# A helical minibinder against Drosophila probable oligoribonuclease

The binder covers a mixed surface on the probable oligoribonuclease of Drosophila melanogaster: a hydrophobic stripe along the N-terminal helix, a second helix bordered by strands, and a loop set among charged side chains. The design is a 94-residue minibinder with four helices. Every structure and outcome here comes from prediction rather than measurement.

Target: MLAHLRRVGLSLNRQIRSHIAFNSNDRMSSTCGLDTDIVWMDLEMTGLDIEKDKILEVACIITDQDLNVKSEGPCFAINHPQEVYDSMNEWCMKHHYNSGLIDRCKSSDVNLEEASNLVLSYLEKNIPKRACPLGGNSVYTDRLFIMKFMPLVDAYLHYRIVDVSTIKELAKRWHPAILDSAPKKSFTHRSLDDIRESIKELAYYKANLFK

Starting binder: GLSRAEIKRRFRRFMKPFIDEELMKALEKVLDELLDLSLEERREVRKEFRREIRRQFRAGEISLEEYVVSLAFLVFMSNLQFEEEEDERRRRRR

Predicted structure:
């Protein structure tokens, strides 16, 4: 049992090292992406207090300017010491345990530093440096956590955001009938699905509020 | 459960941003070996692999790129493990 399992792990290690060592000079970054692309991210957190709360899950998708998906990026939970999970208030604790997020965090193989490296590598391979804005709903909150906990990811993104919630607020005020007809969100508590819903929401606004 | 073909489609989609096609094919063969293992055996392989890549990275034996690709593979397997364990729990309660 153990010897066989070790052989599988060694094969995995060998394949990655062999292929990457020979191809390390090919960075694949010179013609990846356009500055009109949008990086969509959704974070799950222990709460909204930037001073005490932590990132529990991250997901990324990249679209072109017309909101066609160019790349579905990583989506994963982040492992933390038990005390991080215990620090949540009762509502957050109950909510994240009921959704299975905490179990995913505890079983995750990556910590926060490793998560930051994963996200950064994904962006480096798919978008130009400091060129693409961060998209999402109420994404300024996500941006604050990225600035604190993943500063190299923050530095790789353009400083501007595309916040679909801003468009929603304007639609609420100027075109409420169009807003009322918008596709309903399912709120599945899955970060990739939340991103897909944000993209669909903005696509609805693009078709009905612009031009 | 997920079929092996569907797992491989998800694997390619997930890993595509991190690796080229040649490494993709090589890692699919390793994935096939892992899929032949029980869920508990996969958990043990992941745990040992995680410890080893962390040791190698801290020791300077692998590059950041090698480390990130290894982490991406671990993330895929962890997500798959969680999904398959949840499916088993649902079947037992039904």
């Amino acid at each position: 049992m153990l010897a066989h399992l070790r052989r599988v792990g060694l094969s995995l290690n060998r394949q990655i090292r062999s292929h990457i060592a020979f191809n390390s000079n090919d960075r694949m970054s010179s013609t990846c992406g356009l500055d009109t692309d949008i990086v969509w991210m959704d974070l799950e957190m222990t709460g909204l207090d930037i001073e005490k709360d932590k990132i529990l899950e991250v997901a990324c998708i990249i679209t072109d300017q017309d909101l066609n998906v160019k790349s579905e990026g990583p989506c994963f939970a982040i492992n933390h010491p038990q005390e991080v999970y215990d620090s949540m208030n009762e509502w957050c604790m109950k909510h994240h345990y009921n959704s299975g997020l905490i179990d995913r965090c505890k079983s995750s193989d990556v910590n926060l530093e490793e998560a930051s490296n994963l996200v950064l590598s994904y962006l480096e391979k798919n978008i130009p440096k400091r060129a693409c804005p961060l998209g999402g709903n109420s994404v300024y909150t996500d941006r604050l956590f990225i600035m604190k906990f993943m500063p190299l990811v923050d530095a790789y993104l353009h400083y501007r955001i595309v916040d679909v919630s801003t468009i929603k607020e304007l639609a609420k005020r100027w075109h409420p009938a169009i807003l009322d007809s918008a596709p309903k969100k399912s709120f599945t508590h899955r970060s990739l699905d939340d991103i897909r819903e944000s993209i669909k929401e903005l696509a609805y606004y693009k078709a009905n509020l612009f031009k | 459960g997920l079929s092996r073909a569907e797992i491989k489609r998800r694997f390619r989609r997930f890993m595509k941003p991190f690796i080229d096609e040649e490494l993709m094919k090589a890692l699919e063969k390793v994935l096939d070996e892992l899929l032949d293992l029980s869920l508990e055996e996969r958990r043990e392989v992941r745990k040992e692999f995680r410890r080893e890549i962390r040791r190698q990275f801290r020791a300077g034996e692998i590059s950041l790129e090698e480390y990130v690709v290894s982490l991406a593979f671990l993330v895929f397997m962890s997500n798959l493990q969680f999904e398959e364990e949840e499916d088993e729990r649902r079947r037992r309660r039904r």

Each trial mutates the parent, meaning the best design so far. Mutated residues belong to the binder, and their contact partners to the target.

## The N-terminal helix

Trial 1 is p.Gln56Asn + p.Glu66Gln. Gln56 hydrogen-bonds to target Asn13, and Glu66 lies against Arg17 and Ile20. Predicted association is on par with the parent, which stays. The shorter Asn56 loses its hydrogen bond, while Gln66 gains one to the Ile20 backbone, perhaps an even trade.

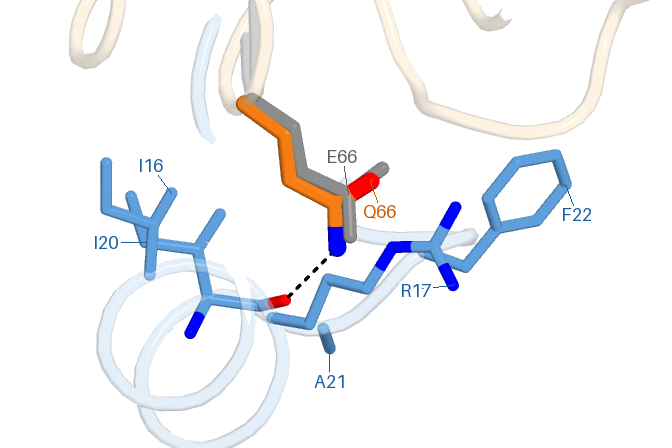
Binder p.Glu66Gln near target Ile16, Arg17 and Ile20, with the old side chain gray, the new one orange and target residues blue. Here and below, any dashes link polar atoms that lie close in one sampled model; some don't hold up in repeat predictions, and the text doesn't count them.

## The Leu118 helix and the Asp109 loop

Trial 2, p.Pro17Asp + p.Leu74Tyr + p.Asn79Leu, changes residues that meet target Tyr122, Asp109 and the Cys75 backbone, respectively. The binder is predicted to be far looser. It cannot be placed reliably on the target, so contacts offer no explanation.

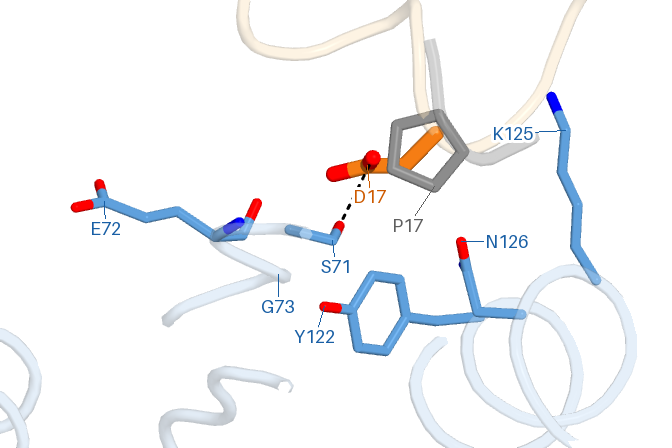
Binder p.Pro17Asp with target Glu72, Gly73 and Tyr122.

Trial 3 is p.Phe18Tyr + p.Leu71Lys + p.Phe82Trp. Phe18 touches target Leu118 and Tyr122, Leu71 covers Glu114 and Leu118, and Phe82 rests on Asp103 and Arg104. The variant greatly underperforms the parent in prediction. Tyr18 hydrogen-bonds to the Leu118 backbone, Lys71 forms a salt bridge with Glu114, and Trp82 loses Asp103. Burying a charge beside Leu118 may cost more than the bridge repays, though this is not isolated.

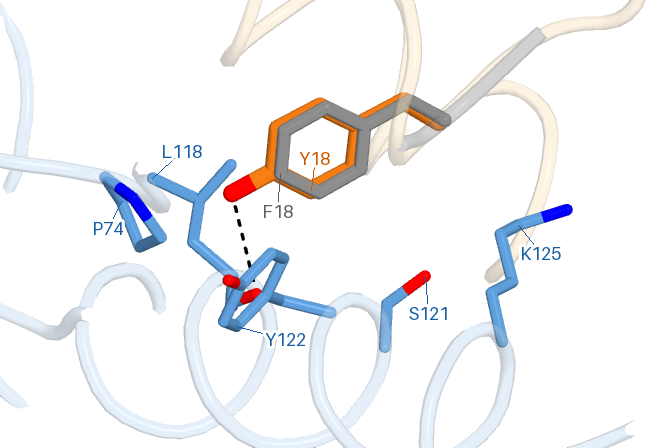
Binder p.Phe18Tyr beside target Leu118, Ser121 and Tyr122.

Trial 4, p.Phe18Tyr + p.Leu34Tyr + p.Val68Pro, alters the same Phe18 ring, Leu34 on target Val8, and Val68 on Asn117, Leu118 and Ser121. Computed association is about level, and the parent stays. Tyr18 repeats its hydrogen bond, Tyr34 shifts to Leu12, and Pro68 keeps only Ser121. Tyr18 thus seems tolerable, which points to the other mutations in trial 3.

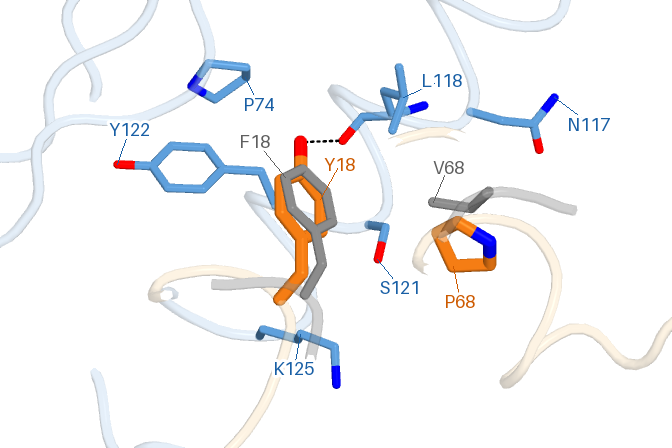
Binder p.Phe18Tyr + p.Val68Pro around target Leu118, Ser121 and Tyr122.

Trial 5 is p.Arg10Gln + p.Leu71Ala + p.Phe82Glu. Arg10 has no lasting partner, Leu71 covers target Glu114 and Leu118, and Phe82 meets Asp103 and Arg104. Much looser binding is predicted. Ala71 reaches only Leu118, and Glu82 pairs with Arg104 but leaves Asp103. A new salt bridge again seems poor compensation for nonpolar packing, although the effects at 71 and 82 cannot be separated.

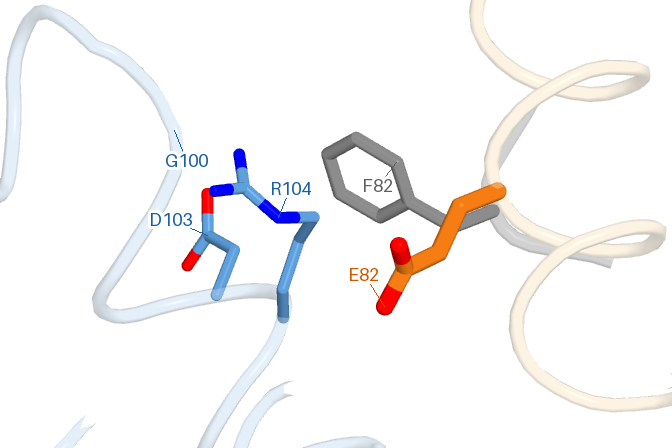
Binder p.Phe82Glu beside target Asp103 and Arg104.

Trial 6, p.Gln56His + p.Ser78Asp, replaces residues hydrogen-bonded to target Asn13 and the Ser107 backbone. The modelled binder roughly matches the parent and is not kept. His56 only grazes Asn13. Asp78 hydrogen-bonds to the Asp109 backbone, but repulsion between the two carboxylates may offset any gain.

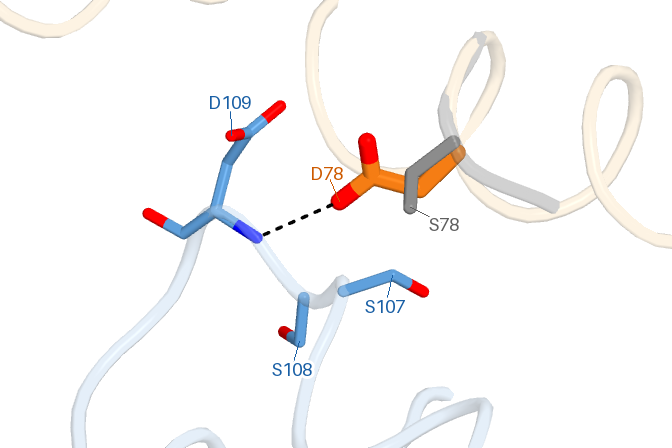
Binder p.Ser78Asp by target Ser107, Ser108 and Asp109.

Trial 7 is p.Arg46His + p.Glu48Trp + p.Val68Ser. Arg46 bonds to target Asp109 and the Ser107 backbone, Glu48 skims Leu2 and Arg6, and Val68 contacts Asn117, Leu118 and Ser121. Predicted association is disfavored relative to the parent. Trp48 finds Met1, Gly9 and Leu10, but His46 reduces the Asp109 salt bridge to a hydrogen bond. Ser68 trades its packing for a bond to the Asn117 backbone. Those exchanges plausibly outweigh the added surface.

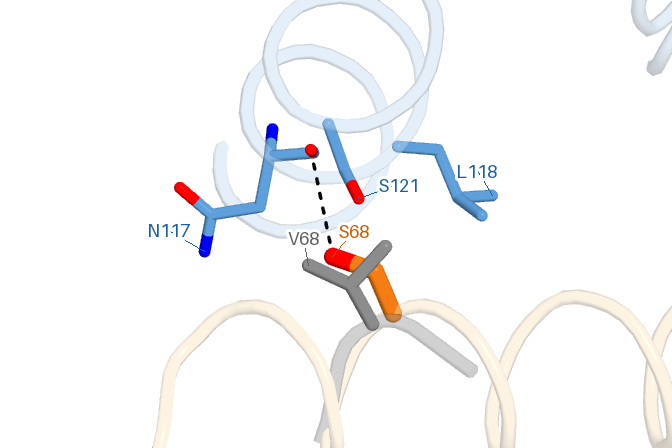
Binder p.Val68Ser facing target Asn117, Leu118 and Ser121.

Trial 8 is p.Leu64Arg + p.Tyr67Phe + p.Asn79Gln. Leu64 hardly reaches target Asn117, while Tyr67 hydrogen-bonds to Glu114 and Asn79 to the Cys75 backbone. The set is predicted to bind more tightly and becomes the parent. Arg64 lies along Leu120 and forms a salt bridge with Glu124, Phe67 still touches Glu114, and Gln79 keeps the backbone bond. Arginine's long stem and charged tip seem suited to a leucine beside an acid, but credit belongs to the set.

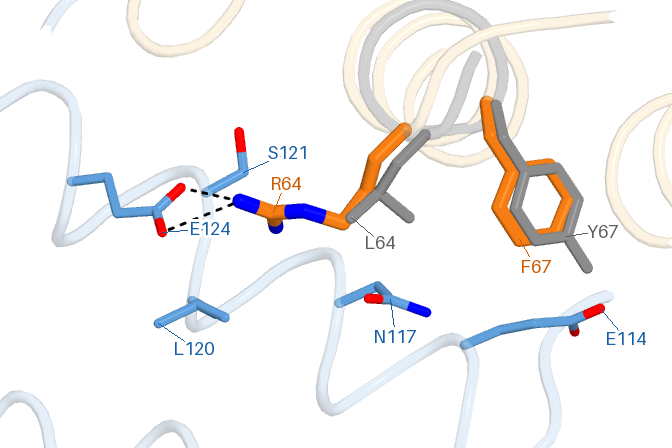
Binder p.Leu64Arg + p.Tyr67Phe along target Glu114, Leu120 and Glu124.

## The stripe from Val8 to Ile20

Trial 9, p.Val30Thr + p.Leu34Val + p.Glu66Tyr, changes Val30 on target Leu12, Leu34 on Val8, and Glu66 on Arg17 and Ile20. The variant about matches the parent in prediction and is set aside. Thr30 hydrogen-bonds to Ser11 and Gln15, while Val34 nearly loses Val8. Tyr66 engages Asn13 as binder Phe49 and Gln56 release it, suggesting that contacts are mostly redistributed.

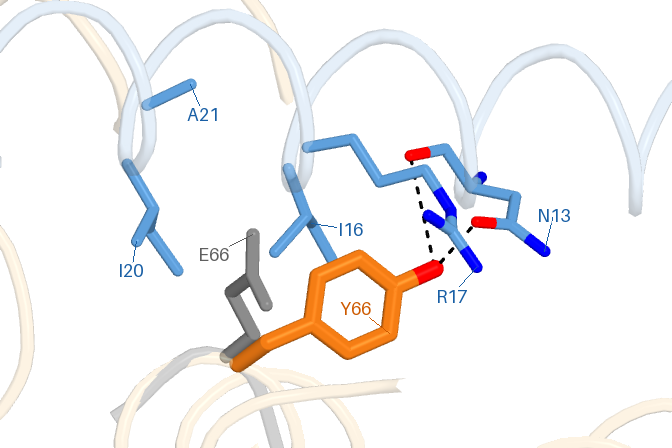
Binder p.Glu66Tyr against target Asn13, Ile16, Arg17 and Ile20.

## The strands and the Arg104 patch

Trial 10 is p.Phe18Tyr + p.Glu61Asp + p.Phe82Glu. Phe18 now touches target Pro74 and Leu118, the Glu61 backbone bonds to Arg17, and Phe82 covers Asp103 and Arg104. Computed association is less favorable than the parent's. Tyr18 adds Tyr122 and its Leu118 hydrogen bond, and Asp61 preserves the Arg17 bond. Glu82 sits near the like-charged Asp103 without the ring's packing, making it the likeliest liability.

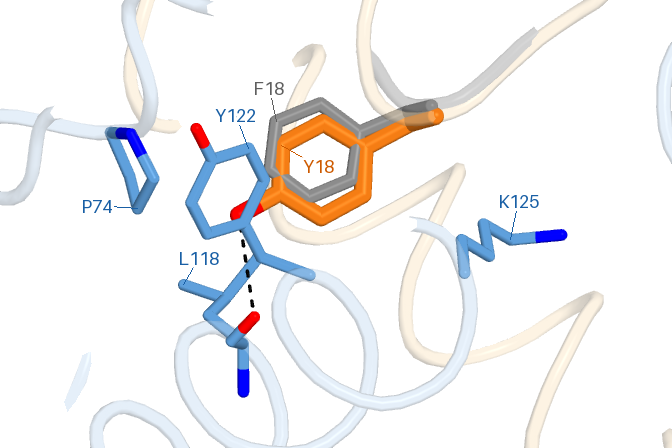
Binder p.Phe18Tyr near target Pro74, Leu118 and Tyr122.

Trial 11, p.Phe18Tyr + p.Arg89Lys, changes the ring on target Pro74 and Leu118 and an arginine without a regular partner. Binding is predicted to be slightly tighter, and both mutations carry forward. Tyr18 hydrogen-bonds to the Leu118 backbone and touches Tyr122, while Lys89 remains free. The added hydroxyl is the plausible contributor, although it is never tested alone.

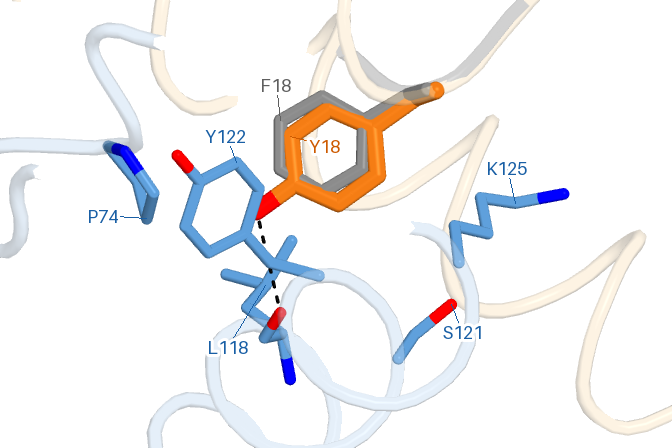
Binder p.Phe18Tyr among target Pro74, Leu118, Ser121 and Tyr122.

Trial 12 is p.Pro17His + p.Glu52Asn + p.Val75Met. Pro17 rests on target Tyr122, Glu52 brushes Asn13, and Val75 meets Phe76 and Val110. The modelled binder performs much like the parent, which stays. His17 bonds to the Glu72 backbone, Asn52 disengages, and Met75 keeps both partners. Losses elsewhere, including the salt bridge from binder Glu65 to target Lys125, may cancel the gain.

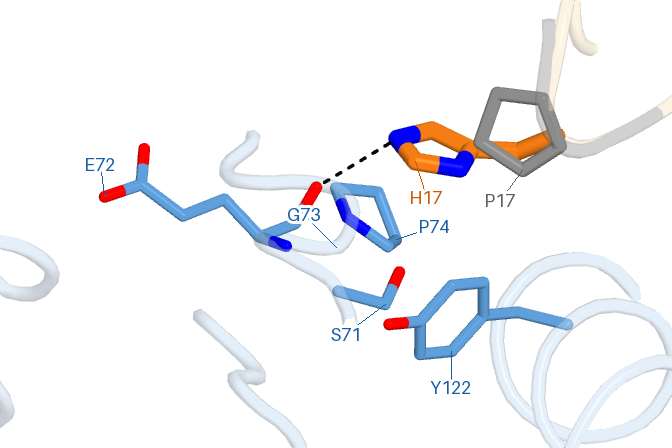
Binder p.Pro17His beside target Glu72, Gly73 and Tyr122.

Trial 13 is p.Arg50Lys + p.Val75Ala + p.Phe82Tyr. Arg50 pairs with target Asp109, Val75 touches Phe76 and Val110, and Phe82 covers Asp103 and Arg104. Predicted association is slightly favored, making this the parent. Lys50 keeps the salt bridge, Ala75 largely withdraws, and Tyr82 extends to Ser107. Binder Ser78 settles against target Ser108 and Asp109, though binder Gln79 loses its Cys75 bond. A closer fit along the loop may explain the small gain.

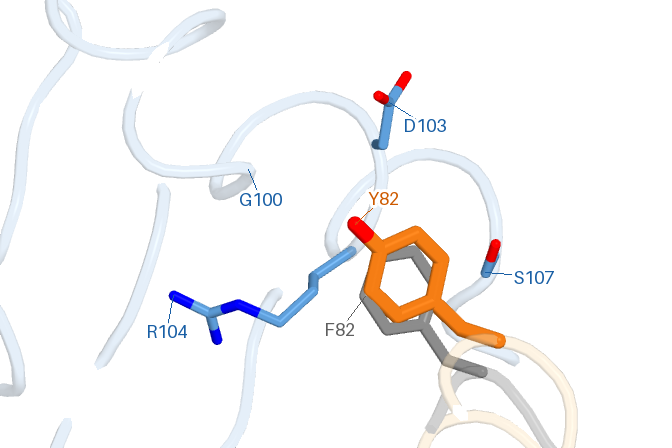
Binder p.Phe82Tyr over target Asp103, Arg104 and Ser107.

## Charged edges and the central contact

Trial 14 is p.Glu33Trp + p.Ser70Gly + p.Ala72Phe. Glu33 pairs with target Arg7 and touches Val8, while Ser70 and Ala72 scarcely reach Ile16 and Leu118, respectively. A far looser binder is predicted. Trp33 contacts His4 and Val8 without the salt bridge, and Gly70 adds nothing. Phe72 meets Phe76 and Leu118, while binder Tyr18 loses its Leu118 hydrogen bond. Crowding, lost charge pairing and a glycine-weakened helix could each contribute.

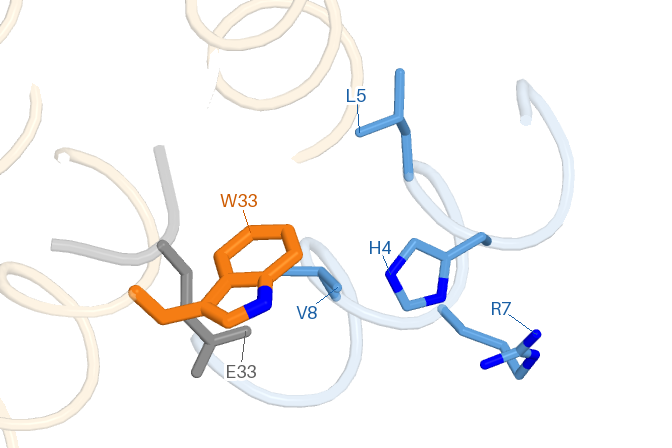
Binder p.Glu33Trp near target His4, Arg7 and Val8.

Trial 15 is p.Pro17Tyr + p.Glu33Ser + p.Arg54Asn. Pro17 touches target Gly73 and Tyr122, Glu33 pairs with Arg7, and Arg54 bonds to Glu114 and the Asp109 backbone. The variant is predicted to underperform the parent. Tyr17 gains hydrogen bonds to the Glu72 and Gly73 backbone, but Ser33 and Asn54 cannot form salt bridges, and binder Lys50 also loses its bridge to Asp109. The missing charge pairs probably dominate.

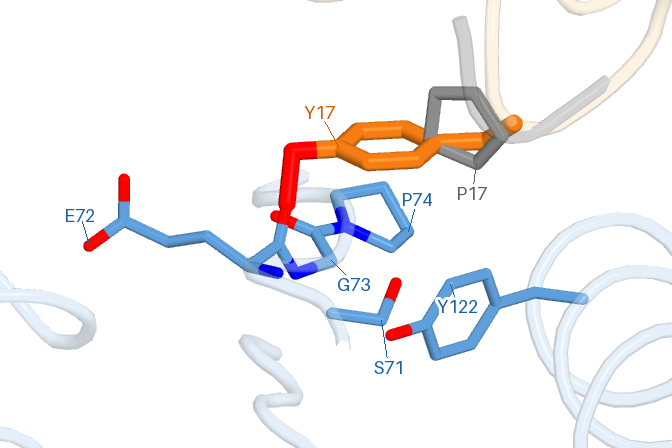
Binder p.Pro17Tyr along target Glu72, Gly73, Pro74 and Tyr122.

Trial 16 is p.Phe73Leu + p.Ser78Ile + p.Gln79Leu. Phe73 contacts target Leu12, Ser78 hydrogen-bonds to the Asp109 backbone, and Gln79 touches Arg104. Computed association is strongly disfavored. Leu73 retains Leu12, Ile78 meets the loop without the hydrogen bond, and Leu79 merely skims Cys75. Nonpolar side chains may cover polar backbone groups here while leaving them unsatisfied.

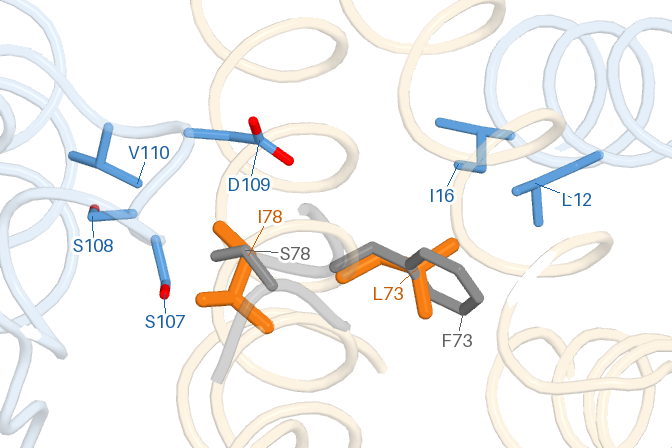
Binder p.Phe73Leu + p.Ser78Ile with target Leu12, Ser108 and Asp109.

Trial 17 is p.Glu22Ala + p.Glu66Val + p.Glu84Gln. Glu22 touches target His19, Glu66 meets Arg17 and Ile20, and Glu84 has no persistent contact. Predicted binding is neither clearly tighter nor looser, so the parent stays. Ala22 nearly loses His19, Val66 adds Ile16, and Gln84 remains unengaged. These charges seem dispensable, perhaps because none forms a salt bridge with the target.

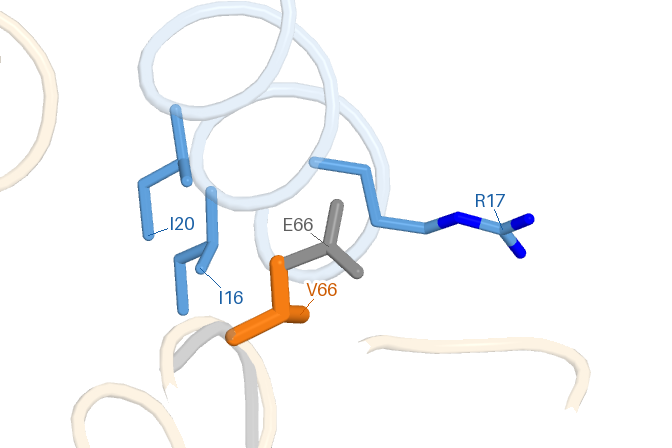
Binder p.Glu66Val against target Ile16, Arg17 and Ile20.

## The whole interface

The best design comes from trial 13 and is predicted to bind far better than the start. It carries p.Phe18Tyr + p.Arg50Lys + p.Leu64Arg + p.Tyr67Phe + p.Val75Ala + p.Asn79Gln + p.Phe82Tyr + p.Arg89Lys.

Final binder: GLSRAEIKRRFRRFMKPYIDEELMKALEKVLDELLDLSLEERREVRKEFKREIRRQFRAGEISREEFVVSLAFLAFMSQLQYEEEEDEKRRRRR

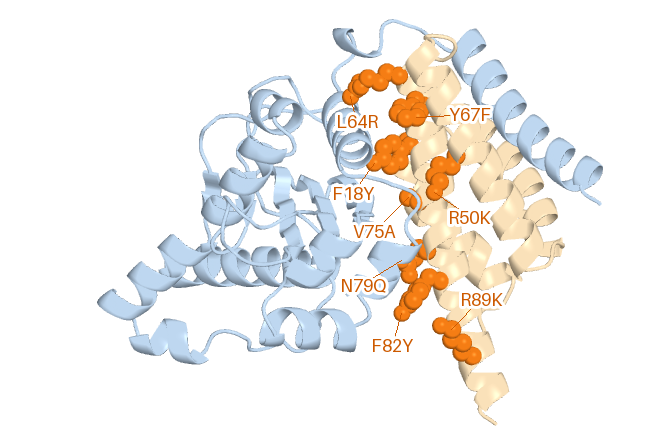
The final complex, with the target pale blue, the binder pale orange and side chains that differ from the start as orange spheres.

Because mutations come in groups, preferences at single positions are inferences. Around target Leu118, the predictions favor binder Tyr18, nonpolar Val68 and Leu71, and a small residue at 72. Binder Val30, Phe49, Val69 and Phe73 supply hydrophobic cover for the N-terminal helix. Along the target's Arg104 patch and Asp109 loop, the favored binder residues are a small hydrogen-bonding one at 78, a polar one at 79, and tyrosine or phenylalanine at 82.

The predictions also favor complementary charges: basic binder residues at 46, 50 and 54 facing target Asp109 and Glu114, binder Arg64 facing target Glu124, and binder Glu33 facing target Arg7. Binder positions 56 and 66 appear permissive. The predictions disfavor combinations that put lysine or alanine at binder position 71, bulk at 72, nonpolar residues at 78 and 79, or glutamate at 82, as well as those that give up the salt bridges at 33, 46 or 54 for extra aromatic contact.